The target was a fibroblast growth factor from a bony vertebrate, and the binder a helical miniprotein of 78 residues. The site was a patch of strands and loops with exposed aromatic side chains and charged edges. All structures and binding effects described here were computed, not observed.

Target sequence: MGWKLMSNPILSQLPVAAQPKEAAVQSGAGDYLLGIKRLRRLYCNVGIGFHLQVLPDGRIGGVHADTSDSLLELSPVERGVVSIFGVASRFFVAMSSKGKLYGSPFFTEECKFKEILLPNNYNAYECYRYPGMFIALSKNGKTKKGSRVSPTMKVTHFLPRL

Starting binder: SREEREREIRELARELDREVAERMRRLAYIARMVARNFREQGGLSPEQRETFAERMRETAQNAREIREARNQILAALQ

Computed backbone of the complex, before any changes:
Amino acid sequence: MGWKLMSNPILSQLPVAAQPKEAAVQSGAGDYLLGIKRLRRLYCNVGIGFHLQVLPDGRIGGVHADTSDSLLELSPVERGVVSIFGVASRFFVAMSSKGKLYGSPFFTEECKFKEILLPNNYNAYECYRYPGMFIALSKNGKTKKGSRVSPTMKVTHFLPRL
Amino acid sequence: SREEREREIRELARELDREVAERMRRLAYIARMVARNFREQGGLSPEQRETFAERMRETAQNAREIREARNQILAALQ
């Protein structure tokens, strides 16, 4: 299936999801619509500007620089729904029933996020398992509980960048 | 100088100790996530069990490799 295609030199170590046998097709804006895996940093323009990062100890946070832990693989799970995988840490971004972001070593239903394109061309990421909760970073680069935010707030707005 | 080189080697050894400690925290975290999954989702599927085992093996092996490198550089001071 097209959304199982991946381009990731690290994937030779730990295939968590079905690992593709061919290189991912990459074409910028078009890959989102084709259901292709995308390597992106998710930029939130709050505070000094932070990229979502997934740390090897399971913490989720924000970082200003282009670190290895802020390089994410967005993979389609179904139409409009993605998983978000930290390429270096090998953890999925996940959200608990209480809205806490955490890194999961394996794929679960809590790792699924609706990817919602907003009018300002940013995306919001809504927890699929617990609707109404969103990925968010504060102006200090820390995560905010997904139950305490809404898609009208800038803290939930992420720009997928290269 | 010999003293500067020995100081640099000891400093590198301390950095390697911190890298080992980081791998140990990662192992503990992965184990906690398995326990959480049992409580909240009824356990692990066979695929998830395999992934857990792989993550644990890889991290433990990496920690052993770092620890061995740390021991080798300190042994060279003798």
């Amino acid at each position: 299936m097209g959304w199982k295609l991946m381009s990731n030199p690290i994937l030779s170590q730990l295939p968590v999801a079905a690992q593709p046998k061919e290189a991912a097709v990459q074409s910028g804006a078009g890959d989102y619509l084709l259901g292709i895996k995308r390597l992106r940093r998710l930029y939130c323009n709050v505070g000094i500007g932070f990229h979502l990062q997934v740390l090897p100890d399971g913490r989720i946070g924000g970082v200003h620089a282009d670190t290895s832990d802020s390089l994410l693989e967005l993979s389609p799970v179904e139409r409009g729904v993605v998983s978000i995988f930290g390429v270096a840490s090998r953890f999925f971004v996940a959200m608990s029933s209480k809205g806490k972001l955490y890194g999961s070593p394996f794929f679960t239903e809590e790792c699924k996020f609706k990817e919602i394109l907003l009018p300002n061309n940013y995306n919001a990421y809504e927890c699929y398992r617990y609707p109404g909760m969103f990925i968010a970073l504060s102006k200090n680069g820390k995560t905010k509980k997904g139950s305490r935010v809404s898609p009208t707030m800038k803290v939930t707005h992420f720009l997928p960048r290269l | 100088s010999r003293e500067e080189r020995e100081r640099e080697i000891r400093e590198l050894a301390r950095e390697l100790d911190r890298e080992v400690a980081e791998r140990m925290r990662r192992l503990a975290y992965i184990a906690r996530m398995v326990a959480r999954n049992f409580r909240e989702q009824g356990g692990l599927s066979p695929e998830q069990r395999e992934t857990f085992a792989e993550r644990m093996r890889e991290t433990a092996q990496n920690a052993r490799e770092i620890r061995e490198a740390r021991n080798q550089i300190l042994a060279a001071l003798q």

The binder's first helix lay across target F91, Y102 and P105, between D57 and E110, while its loop and second helix reached F106 and R90. Each step made replacements in the baseline, the best binder up to that point.

## Step 1

The binder was altered from E to Q at position 58, a second-helix site with no steady target contact. Its predicted grip was greatly loosened. Q58 made no steady contact either, but the pose shifted, and binder R55 took over from R26 in hydrogen bonding to the target's S89 backbone. The lost negative charge may have mattered, though the contacts did not explain the result.

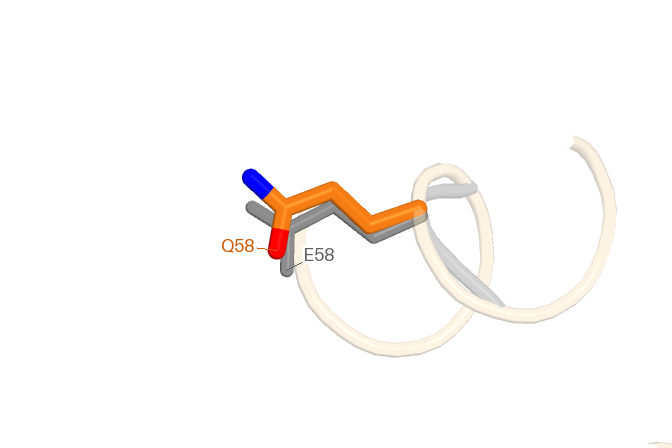
E to Q at position 58, with no target residue near enough to draw; close-ups show old side chains gray, new ones orange and target residues blue. In every panel, a dashed line is a polar contact in that particular model; only those that persist from model to model count as bonds in the text.

## Step 2

The replacements were R to L at position 26 and V to I at position 34. R26 had hydrogen bonded to the backbone of target P56 and S89 and rested on F91, while V34 grazed F106. The pair sharply reduced predicted binding. No reliable pose emerged. Leucine's side chain cannot donate hydrogen bonds, a plausible cause, although I34 may have contributed.

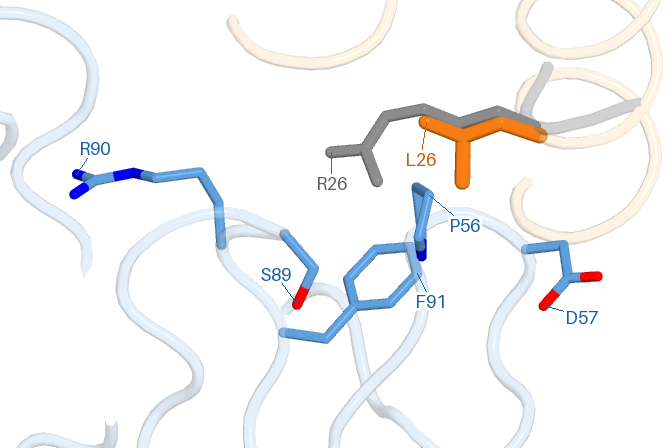
R to L at position 26, overlaid on the earlier pose near target P56, S89 and F91.

## Step 3

This step combined E to D at position 22, which lacked steady contacts, with M to D at position 33, which lay against target Y102 and P105. With both introduced, the modelled complex was far weaker. The binder could not be placed with confidence, possibly because D33 put a charge against nonpolar rings.

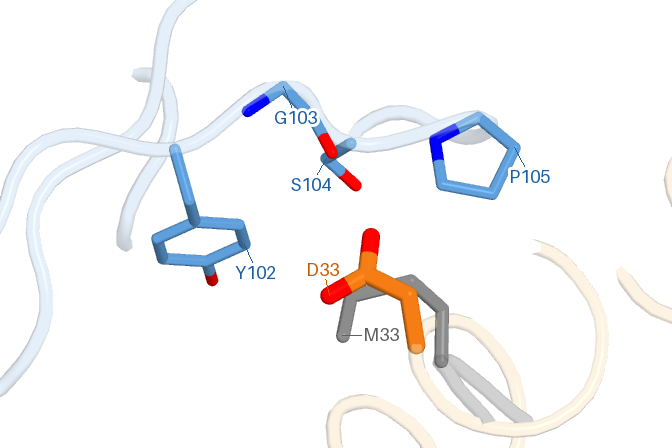
M to D at position 33, overlaid on the earlier pose near target Y102 and P105.

## Step 4

The replacement was E to S at position 58, where glutamate had no lasting contact. Predicted affinity fell steeply. S58 gained no partner, the pose moved, and binder R55 again replaced R26 at the target's S89 backbone. Two neutral substitutes behaving alike suggested an indirect role for the charge.

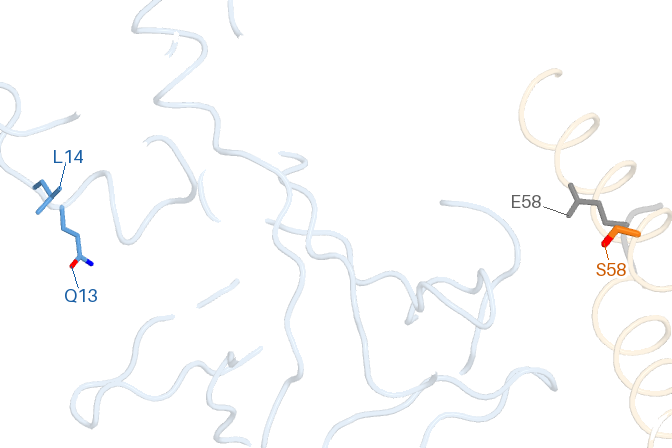
E to S at position 58, near target Q13 and L14.

## Step 5

R to W at position 36 accompanied R to V at position 55. R36 had packed against and hydrogen bonded to target Y102 and formed a salt bridge with E110; R55 had leaned on the like-charged target R90. Set against the baseline, the variant was a much weaker predicted binder. Its placement was uncertain. Tryptophan could not preserve the salt bridge, but the replacements were not separated.

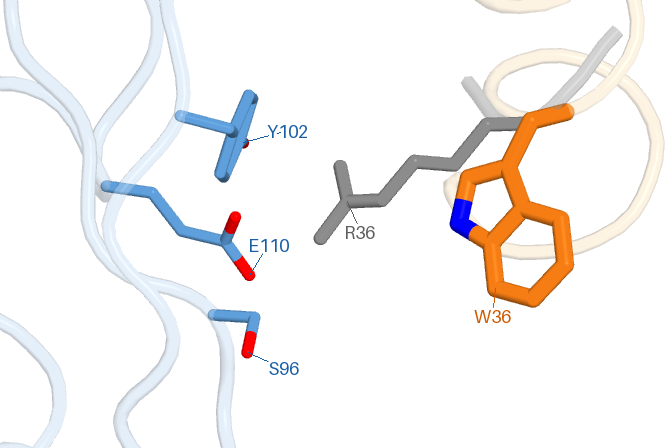
R to W at position 36, overlaid on the earlier pose near target Y102 and E110.

## Step 6

The same arginines were changed again: R to A at position 36, beside target Y102 and E110, and R to A at position 55, beside R90. The computed effect on binding was strongly negative. No dependable pose was found, perhaps because neither alanine could reach the former partners.

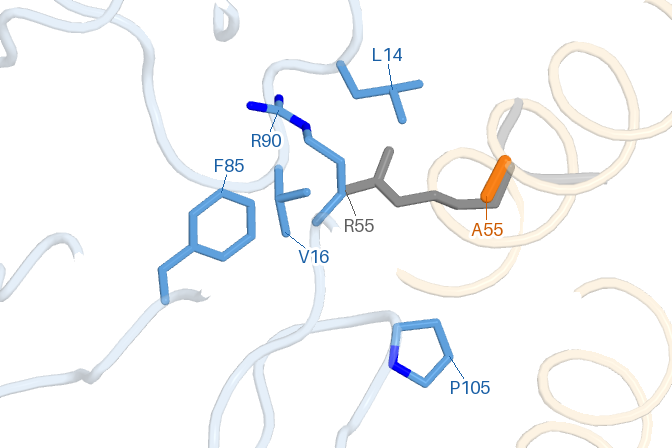
R to A at position 55, overlaid on the earlier pose near target F85, R90 and P105.

## Step 7

The binder was altered only from R to V at position 36, the partner of target Y102 and E110. Its modelled grip was loosened. V36 held no steady contact, and in the shifted pose binder I30 left target P105 and binder Q48 lost a backbone hydrogen bond to target F107. Arginine's reach and charge thus seemed useful, consistent with steps 5 and 6.

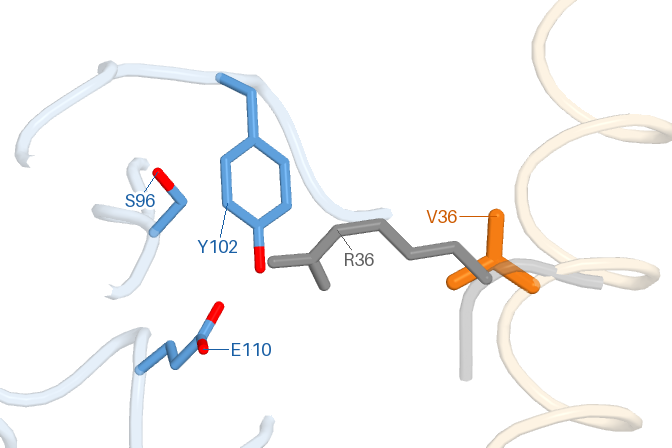
R to V at position 36, near target S96, Y102 and E110.

## Step 8

E to M at position 54 was paired with E to P at position 58. Neither glutamate had touched the target consistently. Together, the replacements greatly reduced predicted binding. The model gave no trustworthy pose. Proline may have disrupted the second helix, and two negative charges were also lost.

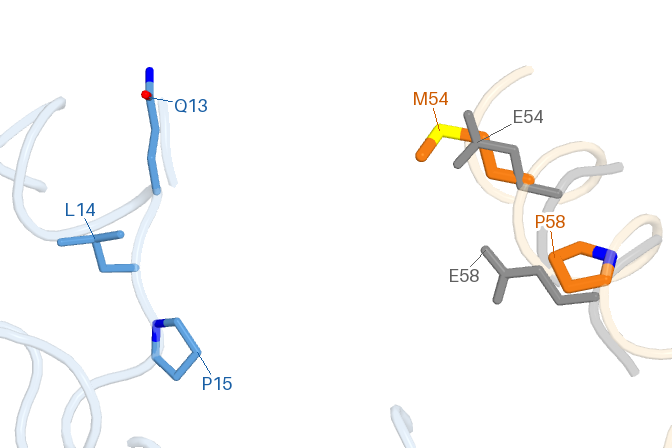
E to M at position 54 and E to P at position 58, near target Q13, L14 and P15.

## Step 9

The replacements were I to Y at position 30, which sat on target F91 and P105, and Q to S at position 41, which brushed E110. When they were introduced, the computed complex was much weaker. Its arrangement was unresolved. Tyrosine may have been too bulky for this central position, although S41 was not tested separately.

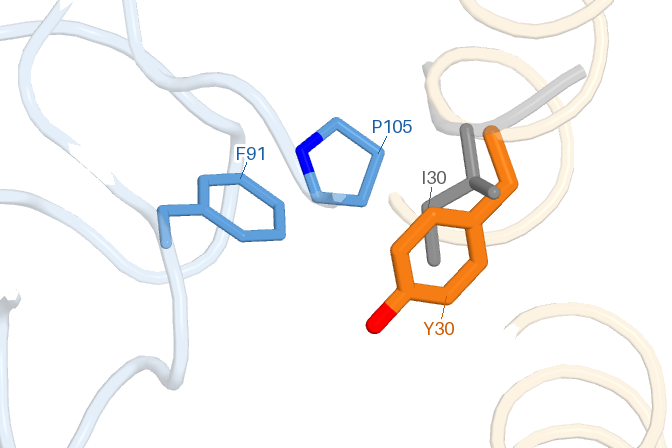
I to Y at position 30, near target F91 and P105.

## Step 10

The charge was reversed by E to K at position 22, a site without a steady partner. Predicted affinity was essentially unchanged, and the baseline was retained. K22 also found no partner. Binder F52 gained contact with target F106, while binder Q48 lost its hydrogen bond to F107. The sign of the charge here apparently mattered little.

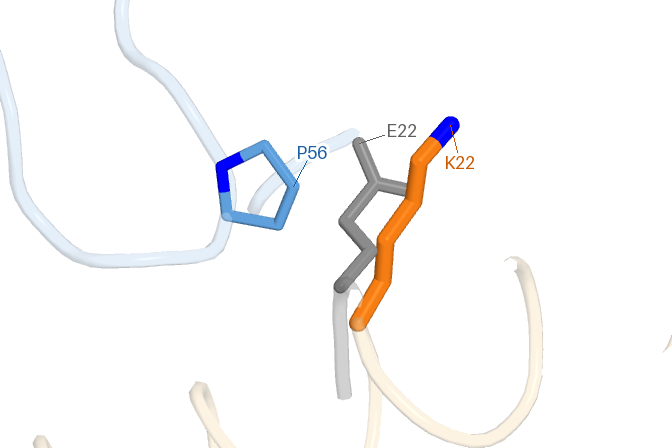
E to K at position 22, near target P56.

## Step 11

The replacement was R to L at position 55, where arginine had pressed against target R90. The variant was a stronger predicted binder and became the baseline. L55 still packed against R90, and in the shifted pose binder E54 formed a salt bridge with it. Removing repulsion while keeping nonpolar contact probably outweighed the loss of the I30–P105 and Q48–F107 binder–target contacts. Valine and alanine had been tried here only alongside the loss of R36.

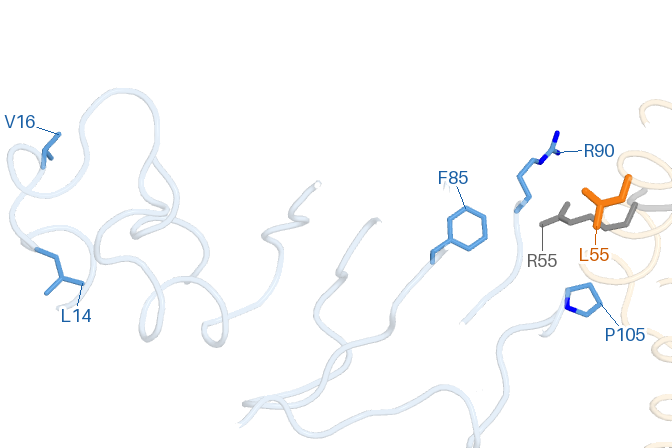
R to L at position 55, near target F85, R90 and P105.

## Step 12

L to M at position 44 was combined with T to A at position 51. L44 had rested on target F106, and T51 now only skimmed P105. The predicted effect on binding was negative. M44 kept the F106 contact, A51 had none that lasted, and a pose shift brought binder F52 onto P105. These contacts offered no clear explanation.

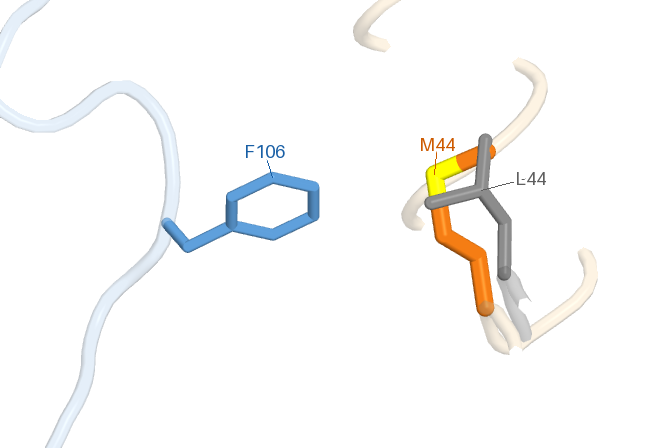
L to M at position 44 near target F106, with the old binder overlaid on the new pose.

## Step 13

The binder was altered from N to H at position 37, which had no steady contact in this baseline, and from Q to N at position 48, which touched target F106. Its predicted grip was tightened, and both replacements were carried forward. H37 and N48 both packed against F106, although binder R36 lost its hydrogen bond to target Y102. The histidine ring may have covered F106 better, but neither replacement could be credited alone.

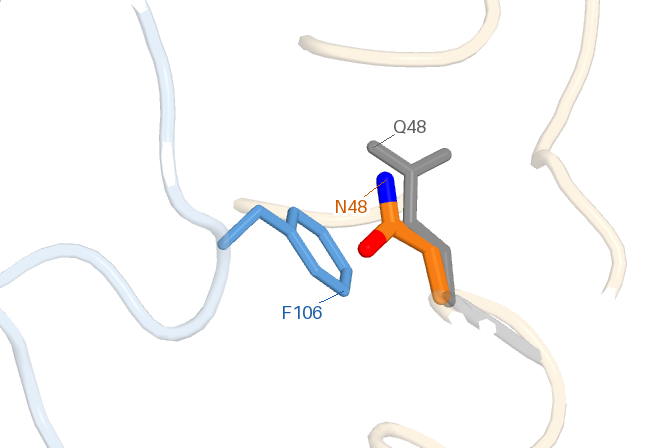
Q to N at position 48, beside target F106.

## Step 14

Y to T at position 29 accompanied N to L at position 48. Y29 had contacted target D57, G58 and F91 and hydrogen bonded to the G103 backbone; N48 had touched F106. The pair severely reduced computed binding. No convincing pose remained. Threonine was probably too short to span tyrosine's contacts, though L48 could also have played a part.

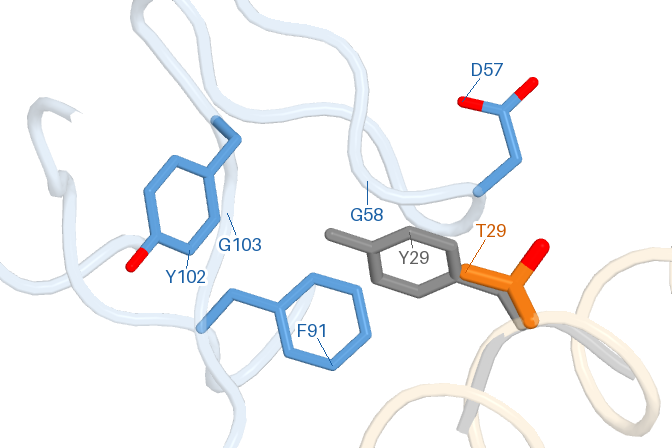
Y to T at position 29, overlaid on the earlier pose near target D57, F91 and G103.

## Step 15

The replacements were R to N at position 26 and Y to H at position 29. R26 had hydrogen bonded to the target backbone at P56 and S89, and Y29 at G103. With both introduced, the predicted complex was far weaker. The binder had no well-defined position. Both new side chains could form hydrogen bonds, but perhaps lacked the necessary reach.

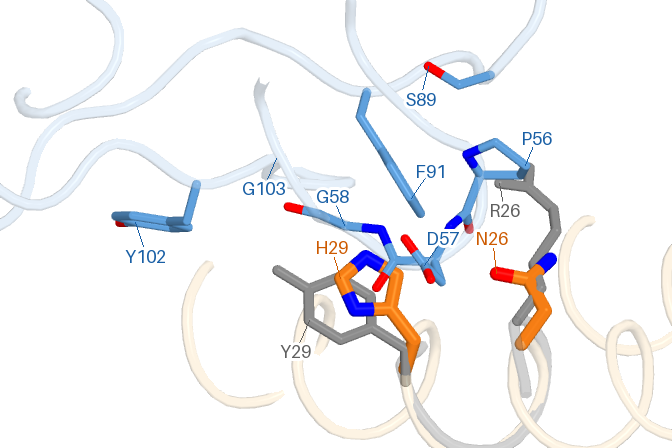
R to N at position 26 and Y to H at position 29, overlaid on the earlier pose near target P56, S89 and G103.

## Step 16

Y to F at position 29 removed only the hydroxyl from the residue contacting target D57, G58, F91 and G103. Predicted affinity dropped sharply. Again, no pose was credible. Since the ring remained, the hydroxyl's hydrogen bond to the G103 backbone was probably critical, which also fitted the threonine and histidine variants.

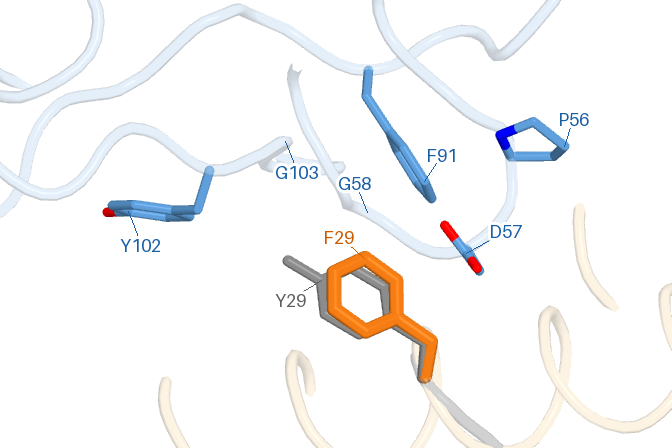
Y to F at position 29, overlaid on the earlier pose near target D57, F91 and G103.

## Step 17

E to L at position 22, still without a steady partner, was combined with I to L at position 30, which now touched only target F91. This variant was a stronger modelled binder and became the baseline. L22 packed against P56 and D57, and L30 reached both F91 and P105. As the pose shifted, binder Y29 settled against target G103, and binder R25 formed a salt bridge with target D57 despite nearing the like-charged R59. Broader nonpolar contact probably helped, though each leucine's share was unknown.

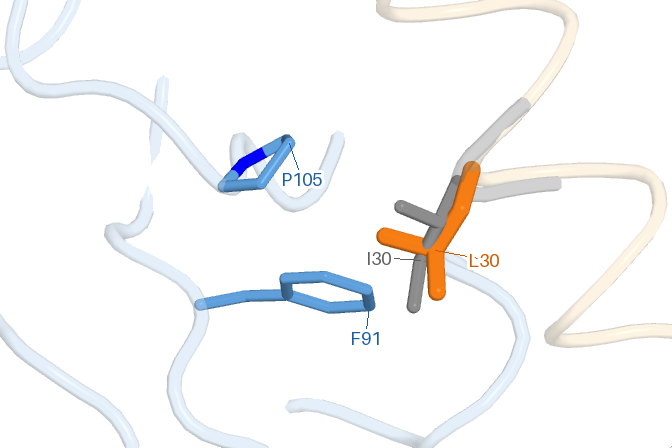
I to L at position 30, beside target F91 and P105.

## Step 18

The replacement was E to A at position 15, which had no steady target contact. The predicted effect on binding was roughly neutral, and the baseline was kept. A15 made no steady contact either, suggesting a position outside the interface.

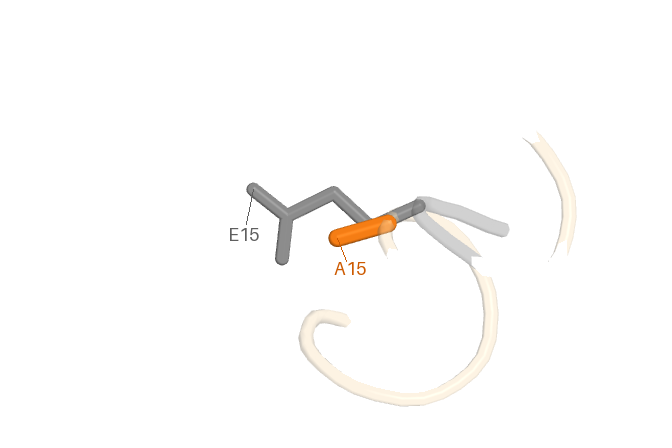
E to A at position 15, with no target residue near enough to draw.

## Final design and target preferences

The best design came from step 17 and carried L22, L30, H37, N48 and L55. It was predicted to bind far better than the starting design, with a confidently modelled interface.

Final binder: SREEREREIRELARELDREVALRMRRLAYLARMVARHFREQGGLSPENRETFAELMRETAQNAREIREARNQILAALQ

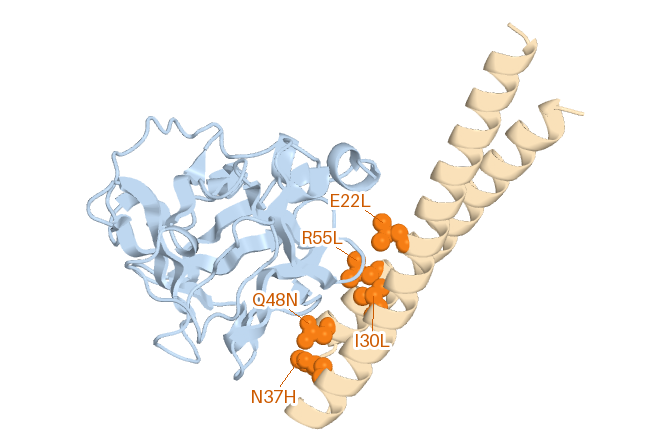
The final complex, with the target pale blue, the binder pale orange and side chains differing from the start as orange spheres.

The predictions favored three polar anchors on the binder's first helix: Y29 at the target's G103 backbone, R36 at Y102 and E110, and, on evidence from paired replacements only, R26 at the P56 and S89 backbone. Around them, they favored medium-sized nonpolar side chains, with L22 on target P56 and D57, L30 on F91 and P105, and M33 on Y102 and P105. Binder V34, H37, L44, N48 and F52 together covered target F106.

Target R90 was best met by nonpolar L55 and acidic E54 and E58, both of which formed salt bridges with it in the final model. The predictions argued against a positive charge at binder position 55, neutralizing E58, removing the Y29 hydroxyl or shortening the anchors. Less certainly, they also disfavored a charge at position 33, a large ring at position 30 and proline within the second helix.